# Interface mutations in a minibinder against a DUF4411 family protein

Target, a DUF4411 family protein from Oceanispirochaeta sp. M1: MMKYCIDSCSLITLKNDYRQSVFPKIWIKFEELLNNKTIVSSFEVFEELKTTEDDKAYLLASKYEDCFISPELEIQMEVKRILSIYPNLIRIKERKSGADPWVIATANIYDLTVITEEQHAGNLEYPRIPDVCDDLDCRHIRLIDLFEEENFES

Starting minibinder, 88 residues: MAEELSEAEARELAIRAVEEAKALGMDLDLTSPPSEVKAIRYFDGWSLRAKTVKGNPVTVAVEDDGTVYIFVNPKGSRRAEVKRIKLR

Backbone model:
């Protein structure tokens, strides 16, 4: 029963700001939600983590690889729709994450809440995930909101 | 050559594609016709964002090669139904 689709920056934030050695109970619950596929992501997030030098986030993702959804035709078409409306969601001349439209598309196809640590850009000409989600009426939360609504313990 | 479409060319293709999709049974009774809807340039072409009279969001994506994708989100769904129409 999938409920959330998480982006790359949120997985990195979990590793950096909620370090397992300090917050072991957060990690236990988070891994439980990955194990039962309550939290999923796109395959493109997995590939992005693989190419970064963030071994701990990639190790977590590798343990739960089946949570990273392959880009089926329906998701590919939804990405096309999103990029036709928000072409600058991916910013070729800035090292903006190329996985972002895939996260939103996956959430729309499976009716999921997006987990993102990105802040609003405040416009739709050069938007970030929260701006696009608001315009598409796609719910989005931060990690702290996830911890609250899924009753994480610290 | 399959160069960039002008806004006017893309709008004409969008109009024709909407008419063809309606003839094929899609519910595309729009609150504003494609001739009146803002067109946005993206990397592969032009997109027109509209809405059916029932309130369903519609996106008409006209690619520079003349392929048109019509996306319709049914009421209460973020999941679009898509129709591909090739006019060129």
């Amino acid at each position: 029963m999938m409920k959330y689709c998480i982006d790359s920056c949120s997985l990195i934030t979990l590793k950096n700001d909620y370090r397992q050695s300090v917050f072991p109970k957060i990690w236990i619950k988070f891994e439980e939600l990955l194990n039962n596929k309550t939290i999923v992501s796109s395959f493109e997030v997995f590939e992005e983590l693989k190419t970064t030098e963030d071994d701990k986030a990639y190790l977590l993702a590798s343990k739960y690889e089946d949570c990273f959804i392959s880009p089926e035709l329906e998701i590919q078409m939804e990405v096309k729709r999103i990029l036709s409306i928000y072409p600058n969601l991916i910013r070729i001349k800035e090292r903006k994450s190329g996985a972002d439209p895939w996260v939103i598309a996956t959430a729309n196809i499976y009716d999921l809440t997006v987990i993102t640590e990105e802040q609003h850009a405040g416009n739709l000409e050069y938007p970030r995930i929260p701006d696009v989600c608001d315009d598409l009426d796609c719910r989005h939360i931060r990690l702290i909101d996830l911890f609250e609504e899924e009753n994480f313990e610290s | 050559m399959a160069e960039e479409l002008s806004e006017a060319e893309a709008r004409e293709l969008a109009i024709r594609a909407v008419e063809e999709a309606k003839a094929l049974g899609m519910d595309l009774d729009l609150t504003s016709p494609p001739s009146e809807v803002k067109a946005i340039r993206y990397f592969d072409g032009w997109s027109l964002r509209a809405k059916t009279v029932k309130g369903n969001p519609v996106t008409v994506a006209v690619e520079d090669d003349g392929t048109v994708y019509i996306f319709v989100n049914p009421k209460g769904s973020r999941r679009a139904e898509v129709k591909r129409i090739k006019l060129r």

The site centres on the target's helical stretch from E74 to I85 and the loop residues Y86 and P87. Four binder strands lie against this surface, while a binder loop reaches the target's A107 to L112. The structures and binding effects described here, however plausible, are only predictions. Each mutant is built from and compared with the reference, the best design so far.

## The sheet face and the loop at position 78

The mutant S47N/R78Y is predicted to impair binding severely. In the starting design, S47 on strand 2 hydrogen-bonds to the backbone of target S84. The binder's R78 forms a salt bridge with target D111 and hydrogen-bonds to N108 and the backbone of A107 and L112. The mutant has no reliable modelled placement, plausibly because tyrosine cannot reproduce this charged network, although S47N may contribute.

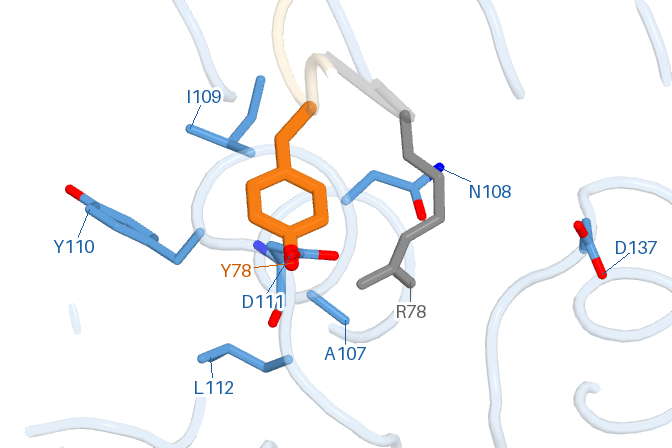
R78Y is overlaid on the reference pose, with the old side chain gray, the new one orange and target residues including N108, D111 and L112 blue. These views use one predicted model apiece and draw its polar contacts as dashes; the text goes by what most predictions agree on, which may be fewer bonds.

Y42F with Y69F is predicted to improve binding and becomes the reference. Each ring loses its hydroxyl but keeps its partners: F42 on strand 1 rests against target S84 and P87, and F69 on strand 4 against M77 and K80. The binder's R79 also gains a hydrogen bond to the backbone of target I109. Less polar rings may suit these packing sites, though the mutations' effects cannot be separated.

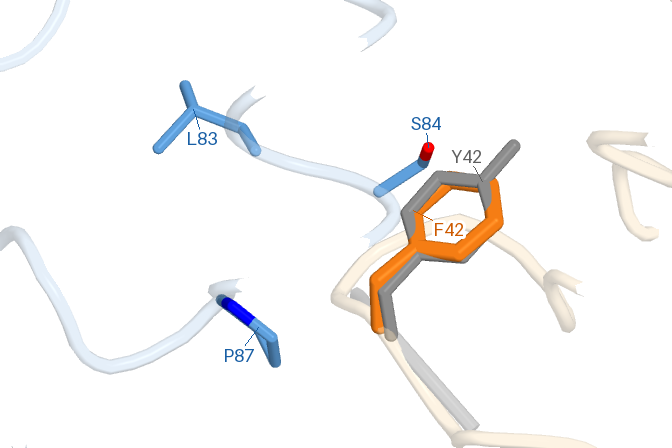
Y42F is shown beside target L83, S84 and P87.

The R49K/R78L mutant is expected to be a much weaker binder. In the reference, R49 on strand 2 lies against target I85 and pairs with D135. Lysine keeps the charge with less reach, while leucine at 78 can neither pair with target D111 nor donate side-chain hydrogen bonds. Either change could explain why no convincing complex emerges.

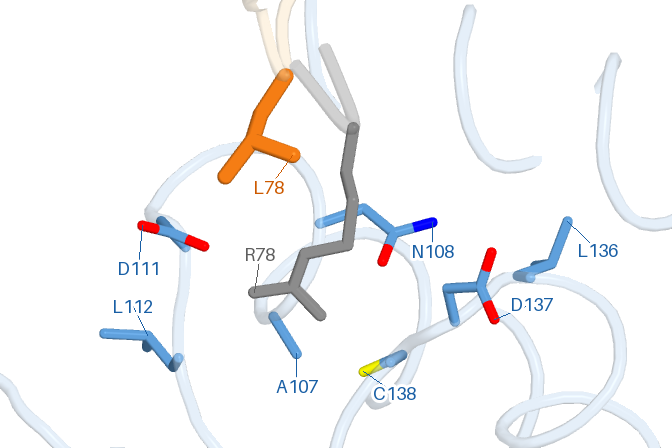
R78L is overlaid on the reference pose near target N108, D111 and C138.

Combining R49M with R78L is likewise predicted to diminish binding sharply, leaving the binder's position uncertain. Methionine could in principle still cover target I85, but the mutant removes the positive partners of both D135 and D111. Nonpolar bulk appears a poor substitute at one or both acidic sites.

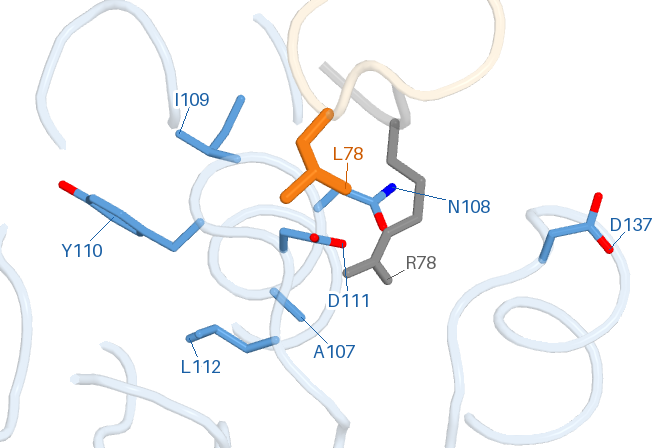
R78L is superimposed on the reference pose beside target A107, N108 and D111.

## Strands 1, 3 and 4

F71A together with N73T is predicted to impair binding greatly. On strand 4, the reference's F71 lies across target M77, K80 and R81, whereas N73 only grazes R81. No dependable arrangement is found for the mutant. Loss of the ring, which can cover methionine and the aliphatic stems of lysine and arginine, is the likelier cause.

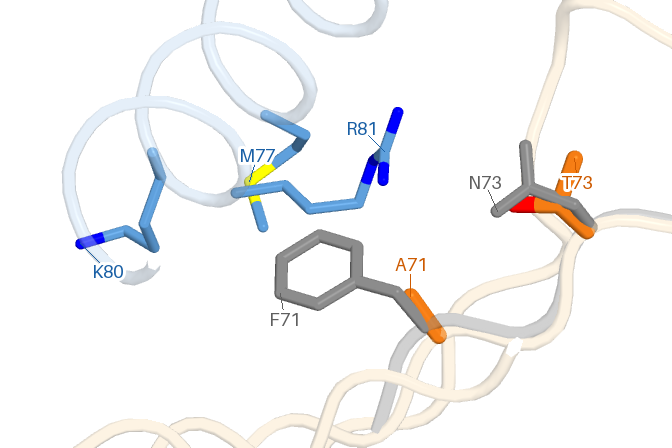
F71A and N73T are placed on the reference pose with target M77, K80 and R81.

With R41M and F43L, the design is expected to be a far weaker binder and lacks a well-defined docking position. The contacts do not explain this: R41 on strand 1 only brushes target P87, and the binder's loop residue F43 has no persistent target partner.

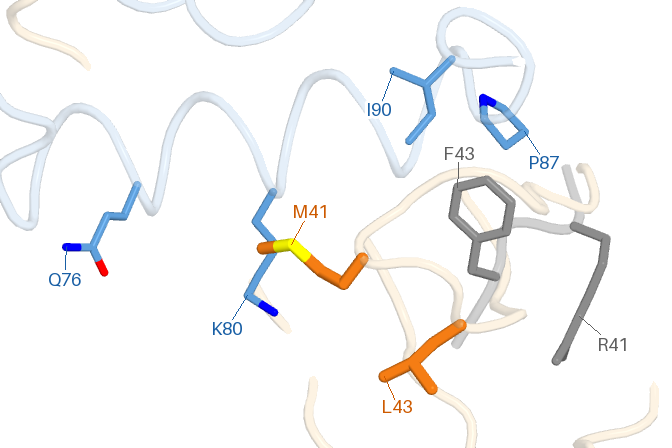
R41M and F43L are overlaid on the reference pose near target Q76, K80, P87 and I90.

R41K with F42W is predicted to boost binding greatly, and both mutations join Y69F in the new reference. K41 remains marginal to the interface, while W42 keeps target S84 and P87 and extends to K80 and L83. Elsewhere, the binder's R49 regains a hydrogen bond to target Y86 seen in the starting design, and R79 loses its bond to the backbone of target I109. The broader indole ring plausibly drives the gain, but F42W is not tested alone.

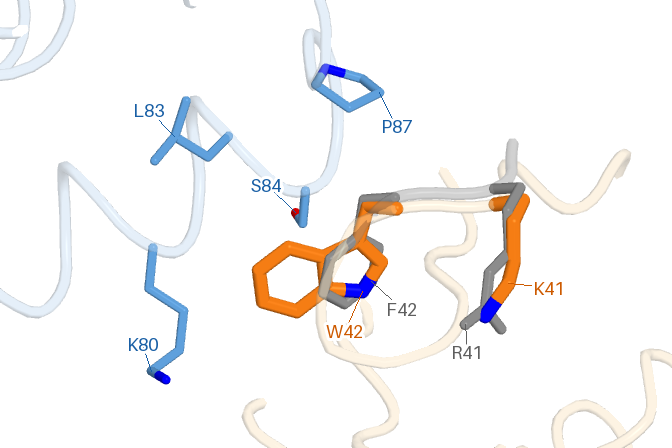
F42W and R41K appear with target K80, L83, S84 and P87.

The pair I40L/A61S is predicted to diminish binding steeply. In the reference, I40 on strand 1 sits against target P87, and A61 on strand 3 lightly touches S84. A differently branched side chain might fit the proline poorly, or the added hydroxyl might crowd the interface, but the modelled complex is too uncertain to tell.

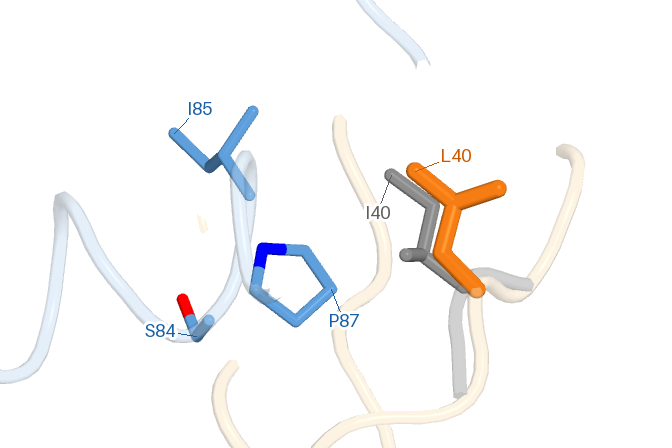
I40L is set on the reference pose beside target S84, I85 and P87.

## The sheet opposite target R81 and I85

R49L plus N73D is expected to give a much weaker binder, with no trustworthy bound geometry. Leucine cannot maintain the polar links from R49 to target Y86 and D135. Aspartate at 73 might seem to complement the nearby target R81, but any such benefit fails to rescue the pair.

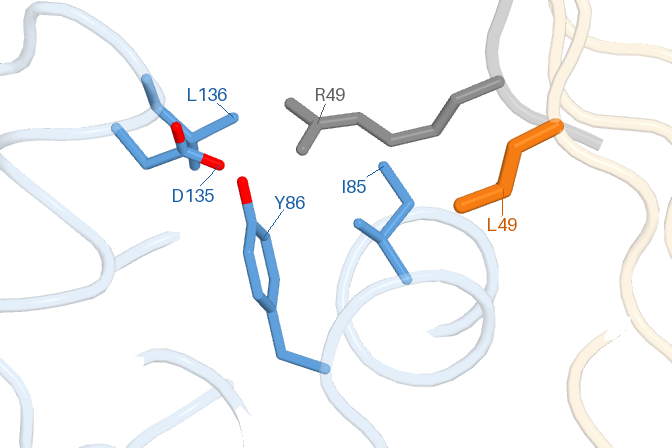
R49L is shown among target I85, Y86, D135 and L136.

Introducing F71D and N73E is predicted to impair binding heavily, and the model settles on no clear complex. Although target K80 and R81 are basic, the reference meets them and M77 with the nonpolar face of F71. This patch probably rewards packing more than added negative charge, which is costly to bury.

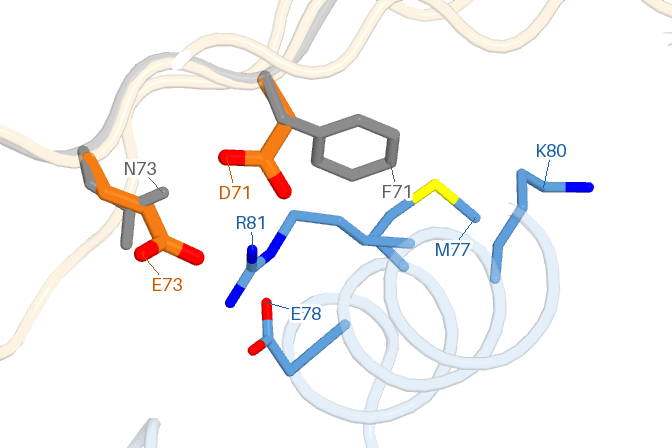
F71D and N73E are overlaid on the reference pose with target M77, E78, K80 and R81.

W42T/F71I is expected to be a far weaker binder. The reference's W42 and F71 both contact target K80 and together span the surface from M77 to P87. Threonine and isoleucine are smaller and branch near the backbone, so they probably leave much of that surface uncovered. The mutant cannot be placed with confidence.

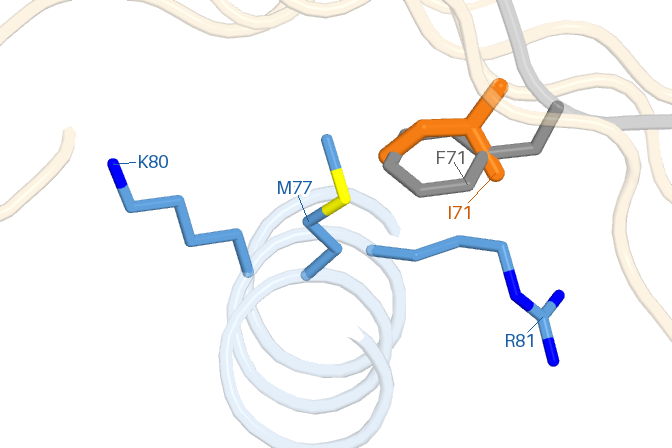
F71I is drawn next to target M77, K80 and R81.

T59Q combined with F71K is predicted to diminish binding strongly, and its contacts are unresolved. The reference's T59, on strand 3, nestles against target R81 and I85. Glutamine may be too long there, while lysine at 71 replaces a ring with a positive charge beside target K80 and R81.

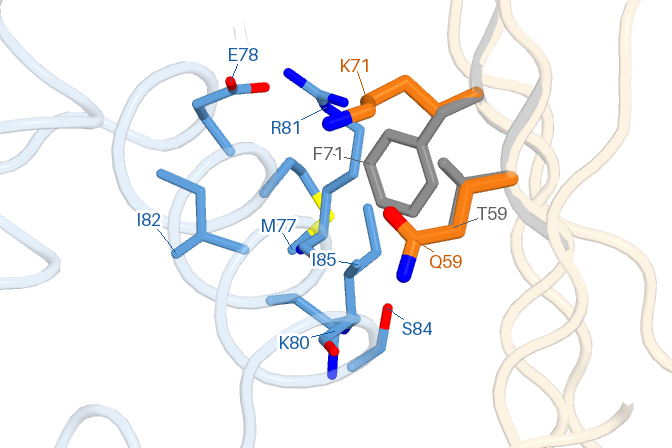
F71K and T59Q are superimposed on the reference pose near target M77, K80, R81 and I85.

The T59I/N73S mutant is predicted to impair binding severely, although it retains a defined complex. I59 keeps the contact with target I85 but loses R81, which S73 skims just as asparagine does. The binder's R49 also loses its hydrogen bond to target Y86. Replacing threonine's hydroxyl with a larger nonpolar group may disturb this corner, though N73S could share responsibility.

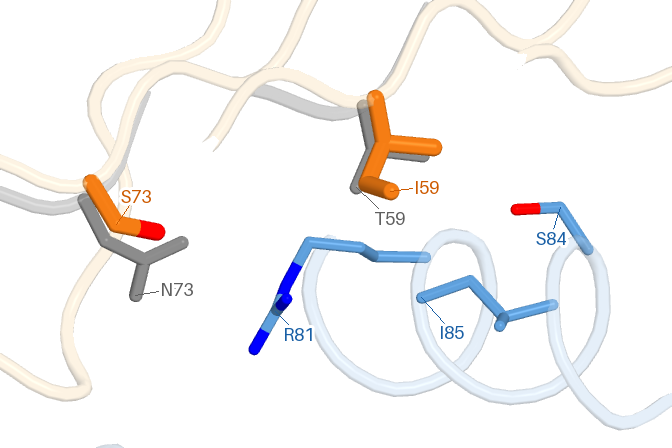
T59I and N73S are shown with target R81, S84 and I85.

## The binder's loops and central strands

R49Q with R79W is expected to produce a much weaker binder, for which no reliable orientation emerges. In the reference, the loop residue R79 pairs with target E74 and leans on I109, while R49 pairs with target D135. Glutamine can hydrogen-bond and tryptophan can pack, but neither is charged, so the lost salt bridges are a likely cause.

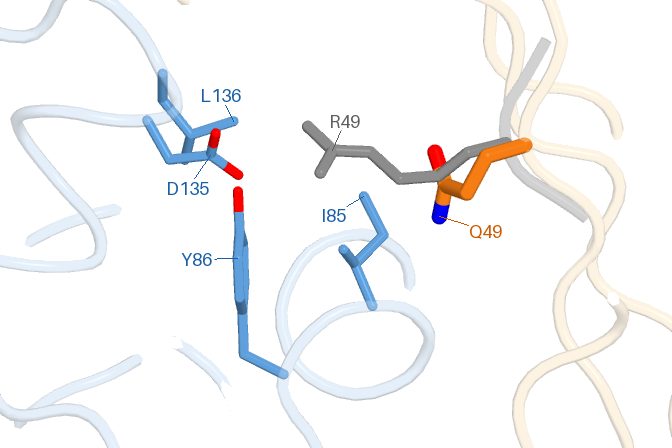
R49Q is overlaid on the reference pose among target I85, Y86, D135 and L136.

Together, F43G and R49Y are predicted to diminish binding drastically and leave the bound arrangement in doubt. Tyrosine cannot replace the salt bridge from R49 to target D135. Glycine at 43 removes no lasting target contact, but may loosen the binder's loop next to W42.

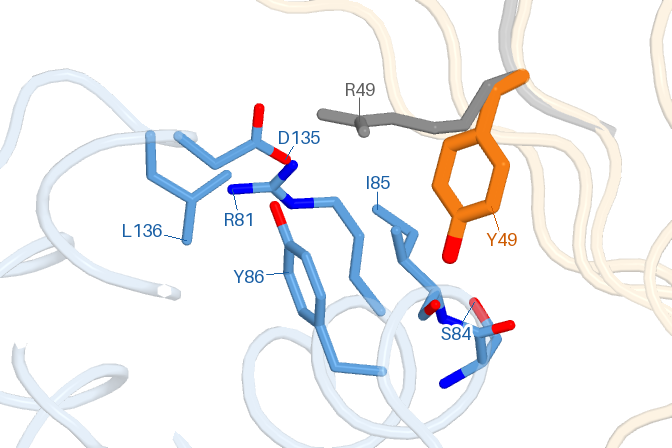
R49Y is placed on the reference pose near target I85, Y86 and D135.

The loop mutant R79E/A80Q is predicted to impair binding greatly, with no credible complex. Charge reversal at 79 probably turns attraction to target E74 into repulsion. The binder's A80 makes only glancing contact with target E78 and R81, where a longer glutamine could add crowding.

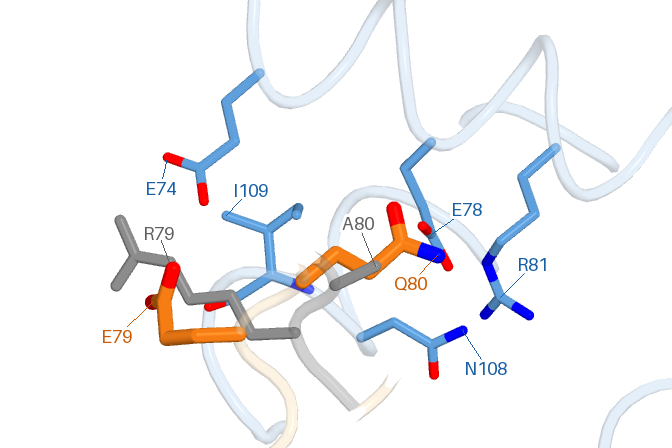
R79E and A80Q are set on the reference pose with target E74, E78, R81 and I109.

F43M with T59A is expected to make a far weaker binder, again without a secure placement. Alanine probably gives up some of threonine's packing against target R81 and I85. Every mutant that alters F43 fares poorly, which could reflect a structural role within the binder, but each also carries another mutation.

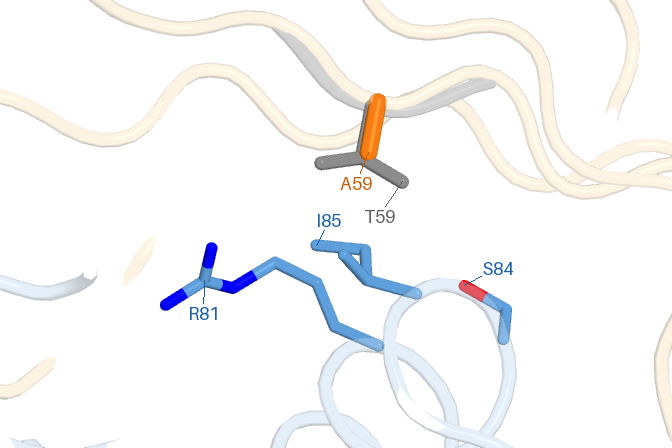
T59A is overlaid on the reference pose beside target R81, S84 and I85.

## The complete interface

The best design is the R41K/F42W mutant, which differs from the start by R41K, Y42W and Y69F. It is expected to be a much stronger binder than the starting design, and its interface is modelled with confidence.

Final sequence: MAEELSEAEARELAIRAVEEAKALGMDLDLTSPPSEVKAIKWFDGWSLRAKTVKGNPVTVAVEDDGTVFIFVNPKGSRRAEVKRIKLR

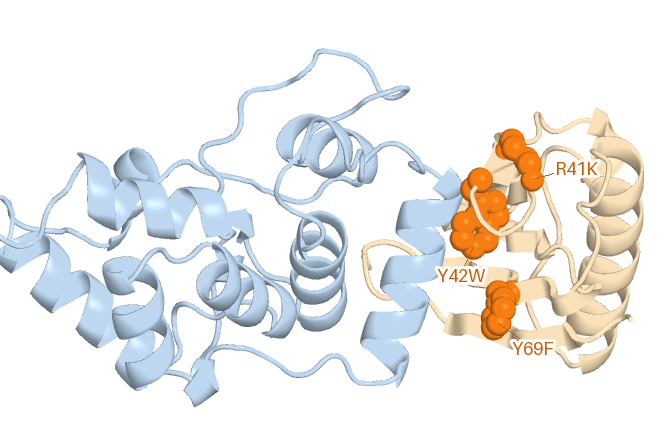
The final complex shows the target in pale blue and the binder in pale orange, with side chains that differ from the start as orange spheres.

The predictions favor an aromatic sheet face over the target's M77 to P87, with tryptophan at binder position 42 and phenylalanine at 69 and 71. Smaller binder residues complete the fit: isoleucine at 40 against target P87, serine at 47 bonded to the S84 backbone, and threonine at 59 against R81 and I85.

Around this core, the predictions favor complementary charges. Binder arginines at 49, 78 and 79 pair with target D135, D111 and E74, respectively, and the binder's E63, which is never varied, pairs with target K80. They disfavor replacing these arginines, putting a small residue at 42, exchanging the ring at 71 for a smaller or charged side chain, and altering T59 or F43. Because the mutations all come in pairs, these preferences at individual positions remain inferences.